# Mutating a nanobody against an Alkalispirochaeta class II aldolase/adducin domain

The target is a class II aldolase/adducin N-terminal domain-containing protein from Alkalispirochaeta.

Target sequence: MLLVMNMEGDVLEGEGRPSTEYKLHREVYRRRSDITAVIHAHPPKAVAFTIAGRRLDTGLLPECVVTLGNVPVAPYALPGTEALPRSMTELICLSDVVLLARHGSVTAGTSLGEAFKKLEKLEQCAQIQLYAEALGGPKPFSSREIADLEGLRGHYGVNSRTMSFGEA

Starting nanobody, numbered sequentially along the chain: QVQLQESGGGLVQPGGSLRLSCAASGSISSFYFTGWYRQAPGKQRELVAAIIEGYPPAYADSVKGRFTISRDNAKNTVYLQMNSLKPEDTAVYYCTALSAEDGEYYWGQGTQVTVSS

All structures and effects on binding described here are computational predictions, not measurements.

## Step 1: Y32V

With Y32V, the predicted interaction is undermined. In the starting design, our parent, Y32 of CDR1 lies against the target's V73, P75 and L91 and hydrogen-bonds to the V73 backbone. Valine is much shorter and has no hydroxyl, so it probably cannot span this patch. The mutant yields no reliable model of the complex, leaving its contacts unknown.

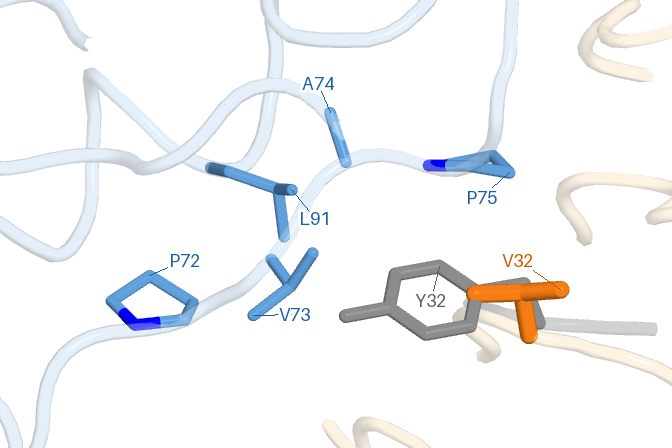
Y32V near target residues V73, P75 and L91, with the old side chain in gray, the new one in orange and the target's residues in blue. Throughout, dashed lines are the polar contacts of just the one model drawn; the text follows the consensus of the predictions, so the two can differ.

## Step 2: Y105M

When it comes to Y105M, predicted binding gets worse. Y105, in CDR3, rests on the target's helical residue E90 and hydrogen-bonds to its backbone. The mutant cannot be placed with confidence, but a plausible reading is that methionine lacks a polar tip to offer this acidic spot.

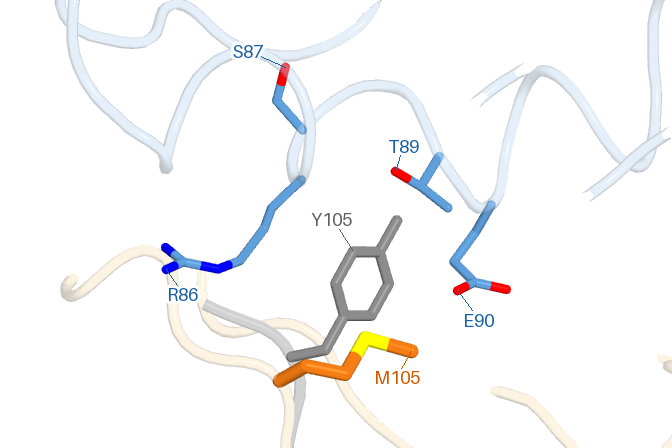
Y105M beside target residues R86, T89 and E90.

## Step 3: G54T

Benchmarked against the parent, G54T ranks lower for predicted binding. G54, in CDR2, hydrogen-bonds through its backbone to the target's R55. Glycine allows backbone angles that a β-branched residue resists, so threonine may distort the loop or crowd R55. There is no dependable structure to distinguish the two.

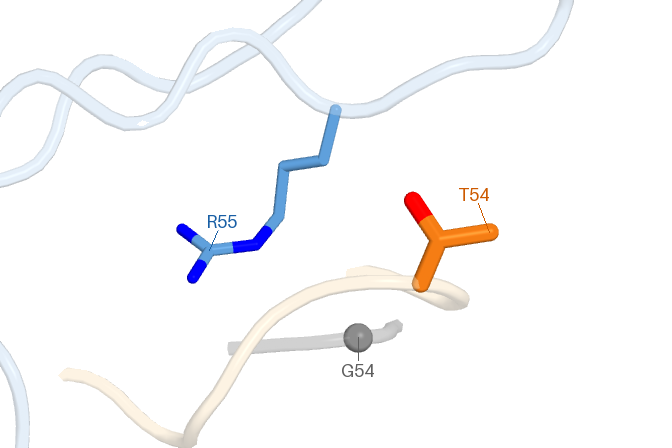
G54T beside target residue R55.

## Step 4: Y32D

Y32D is predicted to make the nanobody less sticky toward the target, and its docking is uncertain. Aspartate puts a short, charged group where the ring covered the target's V73, P75 and L91. Burying a carboxylate among such apolar side chains is likely to be costly.

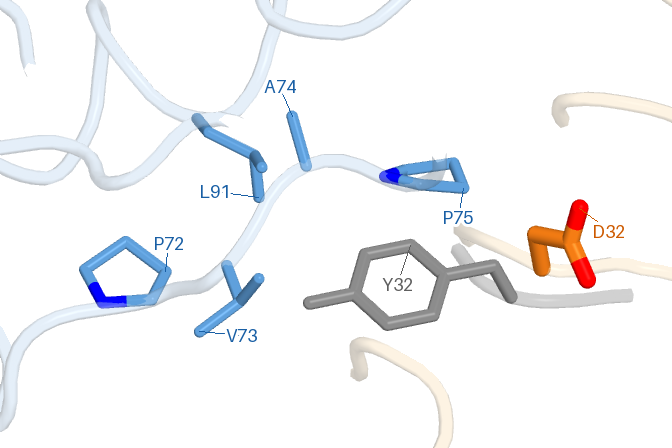
Y32D near target residues V73, P75 and L91.

## Step 5: Y32L

Applied to the parent, Y32L is expected to disfavor binding. Leucine should suit the greasy character of the target's P75 and L91, yet no convincing complex emerges. Hydrophobicity alone seems insufficient, and tyrosine's flat ring, reach or hydroxyl may be what is missing.

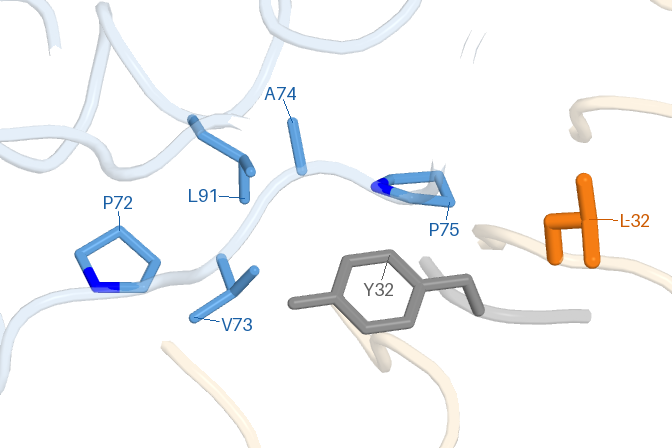
Y32L near target residues V73, P75 and L91.

## Step 6: Y32N

The Y32N mutant is classed as affinity-reducing in the prediction, again without a trustworthy binding mode. Asparagine can donate a hydrogen bond, but it is probably too short to reach the target's V73 backbone as tyrosine does, and it offers little apolar surface.

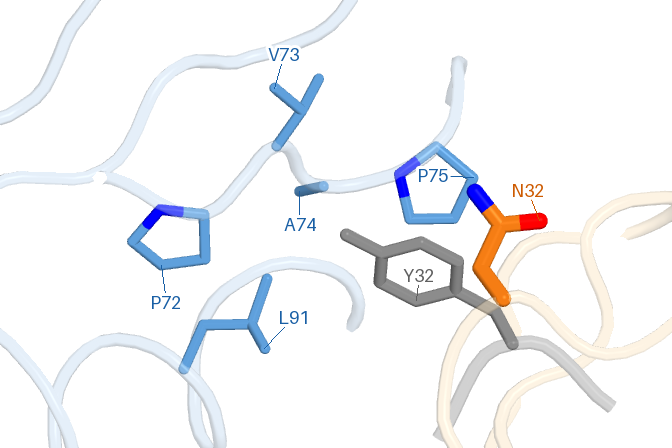
Y32N near target residues V73, P75 and L91.

## Step 7: I52F

With I52F, the modelled interaction is weakened. I52, in CDR2, nestles against the target's L91, L94 and M163, a hydrophobic cluster well matched to an aliphatic side chain. Phenylalanine keeps the apolar character, so I suspect its larger, rigid ring does not fit, though the placement is too uncertain to show a clash.

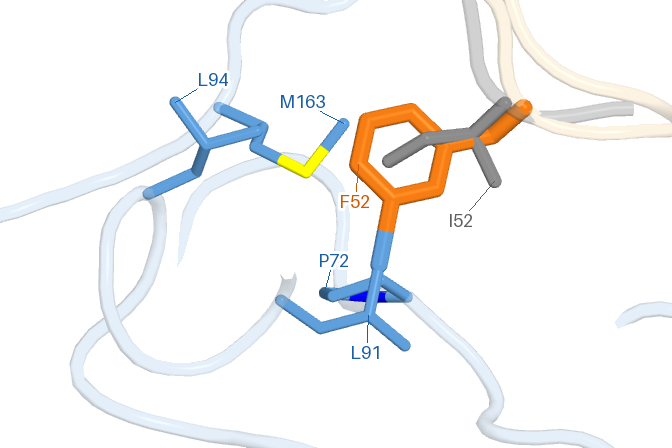
I52F among target residues L91, L94 and M163.

## Step 8: G103I

As for G103I, predicted binding gets far better. G103, in CDR3, only grazes the target's R86. Isoleucine reaches across P75 and the helical residues A83, R86 and S87, while its backbone hydrogen-bonds to R86. The nanobody's Y105 also settles against R86.

The likely explanation is that a compact apolar side chain covers surface that glycine left unused, and it may steady the loop as well. G103I is carried forward as the new parent.

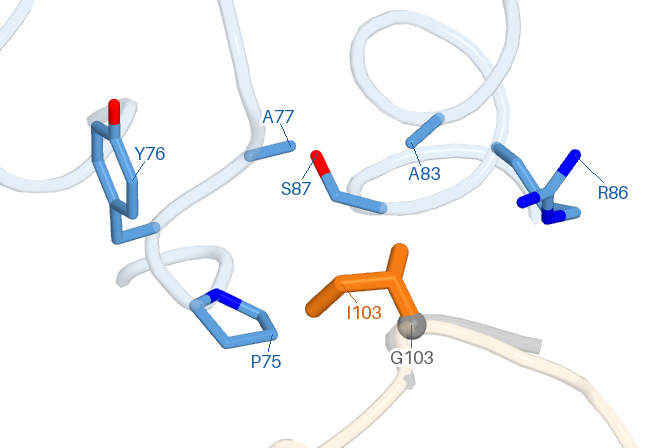
G103I against target residues P75, A83, R86 and S87.

## Step 9: F33N

Compared with the parent, F33N ranks about equally for predicted binding. F33, in CDR1, leans on the target's E90, whereas asparagine makes only glancing contact with E90 and L91. Meanwhile the nanobody's T96 gains a hydrogen bond to E90, which may offset the loss of the ring. The parent keeps F33.

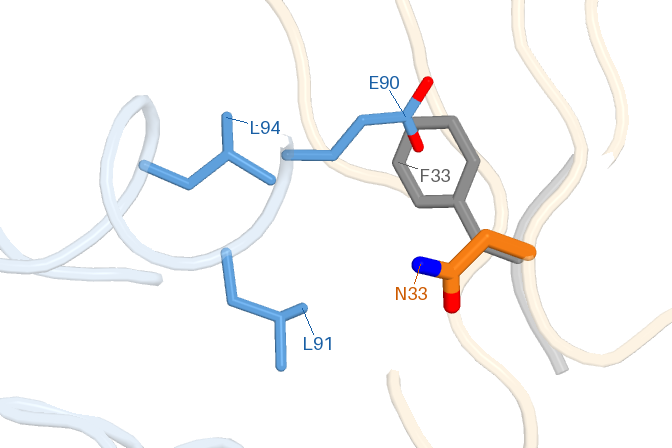
F33N near target residues E90, L91 and L94.

## Step 10: L98Y

L98Y leaves the nanobody far less sticky in the prediction. In this parent, L98 of CDR3 just brushes the target's P75 and S87. Tyrosine presses against R86 and S87, and the nanobody's Y105 gains a hydrogen bond to the R86 backbone. However, I103 loses its contacts with P75 and S87. The ring appears to compete with I103 for the same surface, displacing better contacts than it adds.

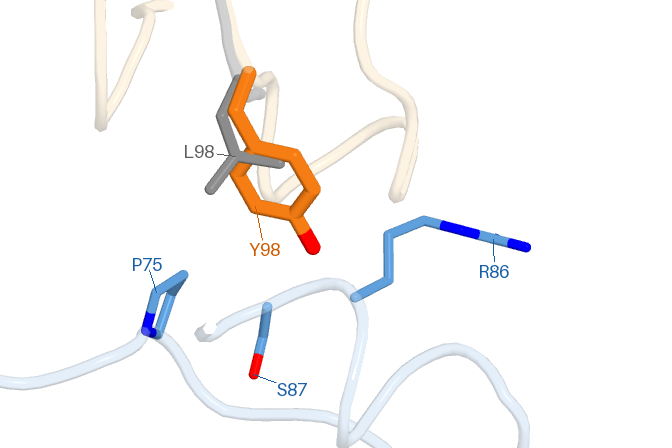
L98Y beside target residues P75, R86 and S87.

## Step 11: I52R

Introduced into the parent, I52R is predicted to disfavor binding strongly, and the complex cannot be modelled reliably. I52 here touches the target's L91 and M163, and arginine brings both length and charge to that apolar site. Taken with I52F, this suggests limited room for anything bigger than isoleucine.

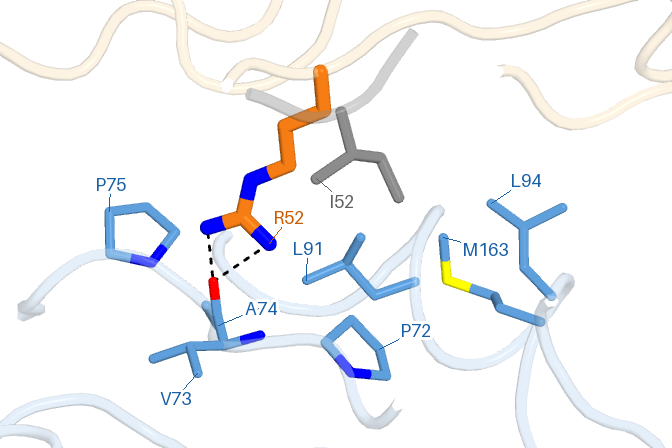
I52R among target residues L91, L94 and M163.

## Step 12: Y32R

Y32R falls firmly among the mutations predicted to reduce affinity, with a large loss and no settled binding mode. Arginine has reach and hydrogen-bond donors, but its flexible, charged side chain is presumably a poor cover for the target's V73, P75 and L91. Tyrosine's combination of a neutral ring and a polar tip seems hard to imitate.

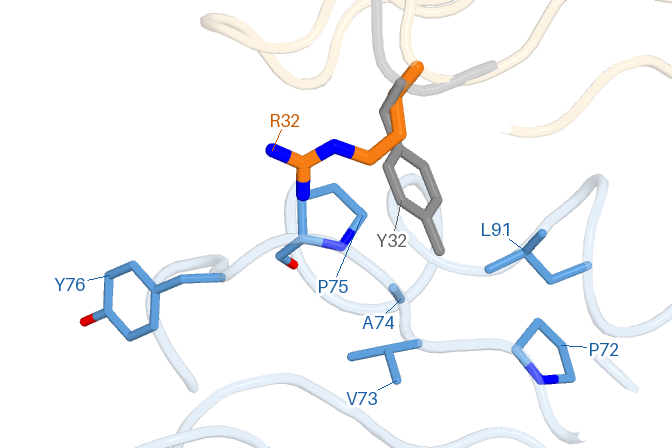
Y32R near target residues V73, P75 and L91.

## Step 13: I103W

Owing to I103W, the predicted interaction is severely undermined. Locally it looks fine: tryptophan keeps isoleucine's contacts and adds the target's A77. The nanobody's Y37 and Y105 even gain hydrogen bonds, to R31 and E90 respectively.

The losses lie elsewhere. Y32 gives up its bond to the V73 backbone, I52 leaves M163, and Y55 of CDR2 leaves N70. I infer that the bulky indole shifts the whole nanobody and loosens its hold on the target's loops.

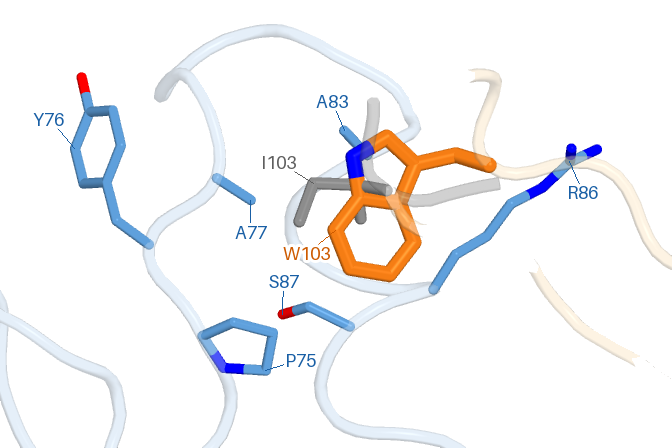
I103W against target residues P75, A77, A83, R86 and S87.

## Step 14: I103D

In the case of I103D, predicted binding gets far worse. One might expect aspartate to pair with the target's R86, but no credible complex forms in the model. Isoleucine also covers P75, A83 and S87, so the site apparently values apolar bulk over a complementary charge.

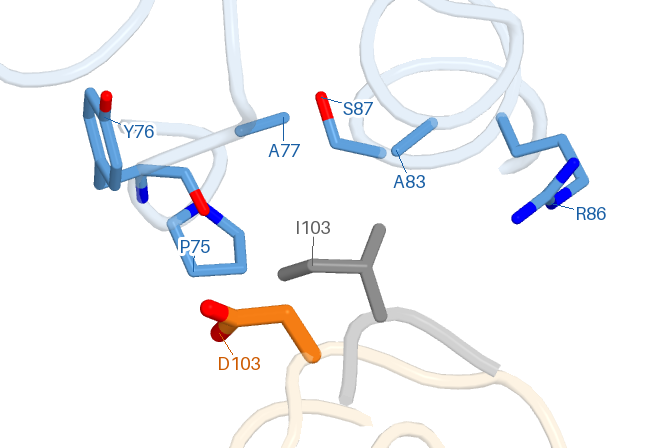
I103D near target residues P75, A83, R86 and S87.

## Step 15: I103M

Set against the parent, I103M ranks lower for predicted binding. Methionine retains contact with the target's P75, A83 and S87 and the backbone hydrogen bond to R86, but it no longer lies against R86. A new bond from the nanobody's Y105 to the R86 backbone does not make up the difference. The flexible, unbranched chain probably fits less snugly than isoleucine, although it costs less than tryptophan or aspartate.

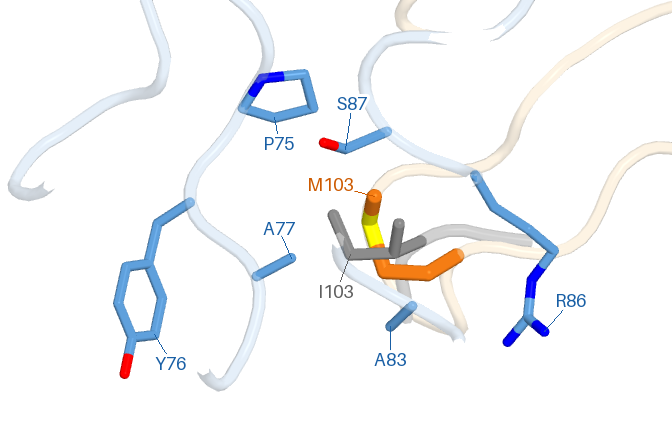
I103M against target residues P75, A83, R86 and S87.

## Step 16: A58S

A58S is predicted to render the nanobody stickier toward the target. At this CDR2 position, alanine and serine both touch the target's L94, and no new hydrogen bond to the target appears. The contacts therefore do not explain the gain. A58S joins G103I in the parent.

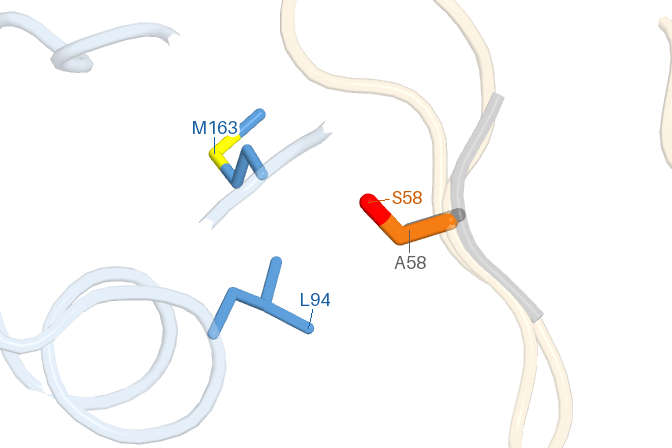
A58S near target residues L94 and M163.

## Step 17: Y105K

Applied to the parent, Y105K is expected to favor binding. Y105 by now lies along the target's R86, T89 and E90. Lysine keeps the contact with E90 and adds a salt bridge to it, at the price of approaching the like-charged R31. Given the result with methionine, a polar tip that can engage E90 seems to matter more than an aromatic ring.

The interface also rearranges. The nanobody's L98 meets E90, Y32 and Y55 both lose their hydrogen bonds to the V73 backbone, and Y32 instead contacts S87 and bonds to its backbone. The salt bridge may thus be only part of the gain. Y105K is kept.

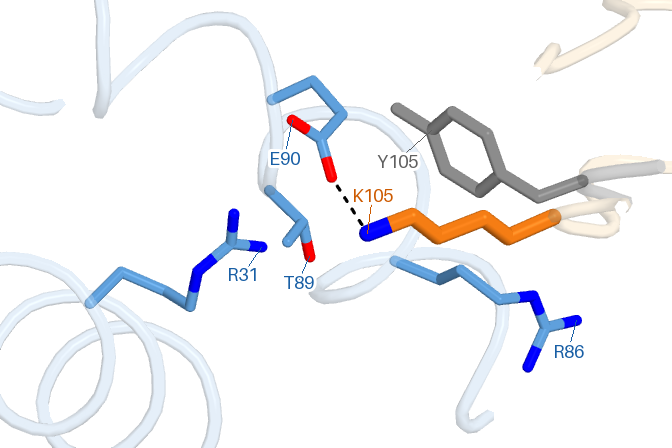
Y105K among target residues R31, R86, T89 and E90.

## The resulting design and what the target asks for

The best design overall is A58S/G103I/Y105K. It is predicted to bind far better than the starting nanobody, and its interface is modelled with confidence.

Final sequence: QVQLQESGGGLVQPGGSLRLSCAASGSISSFYFTGWYRQAPGKQRELVAAIIEGYPPSYADSVKGRFTISRDNAKNTVYLQMNSLKPEDTAVYYCTALSAEDIEKYWGQGTQVTVSS

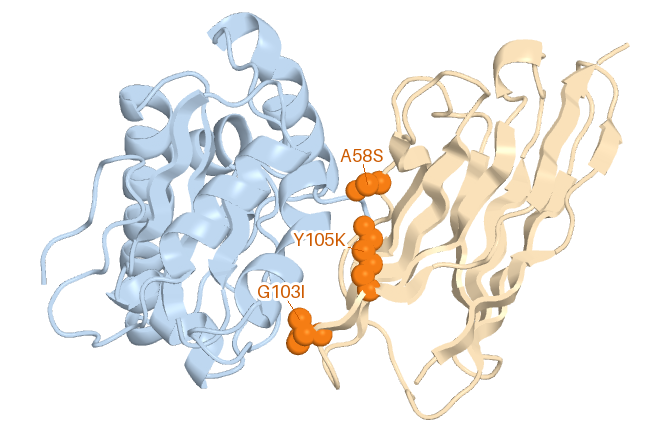
The whole final complex, with the target in pale blue, the nanobody in pale orange and the side chains that differ from the start as orange spheres.

In CDR3, the predictions favor a branched, medium-sized hydrophobic residue at 103, where isoleucine covers the target's P75, A83, R86 and S87 and gives the largest gain. They also favor lysine at 105, paired with the target's E90. The nanobody's E104 forms a salt bridge with R86, and framework Y37 hydrogen-bonds to R31 and E90, though neither was varied.

In CDR1, tyrosine is preferred at 32 over every alternative tried, although no other aromatic was tested. Its ring stays on the target's P75 even as its hydrogen-bond partner changes. Position 33 is more forgiving and accepts asparagine.

In CDR2, the predictions favor isoleucine at 52 against the target's L91, L94 and M163, glycine at 54 beside R55, and serine at 58 next to L94. The untested Y55 and P56 extend the interface over the target's loops, with Y55 on N70 to P72 and P56 on F165 and G166.

The things to avoid, by these predictions, are charge at the apolar sites facing 32, 52 and 103, large rings at 52, 98 and 103, threonine at 54 and methionine at 103 or 105. Added bulk deserves particular caution, since a side chain can gain contacts of its own while costing more valuable ones elsewhere.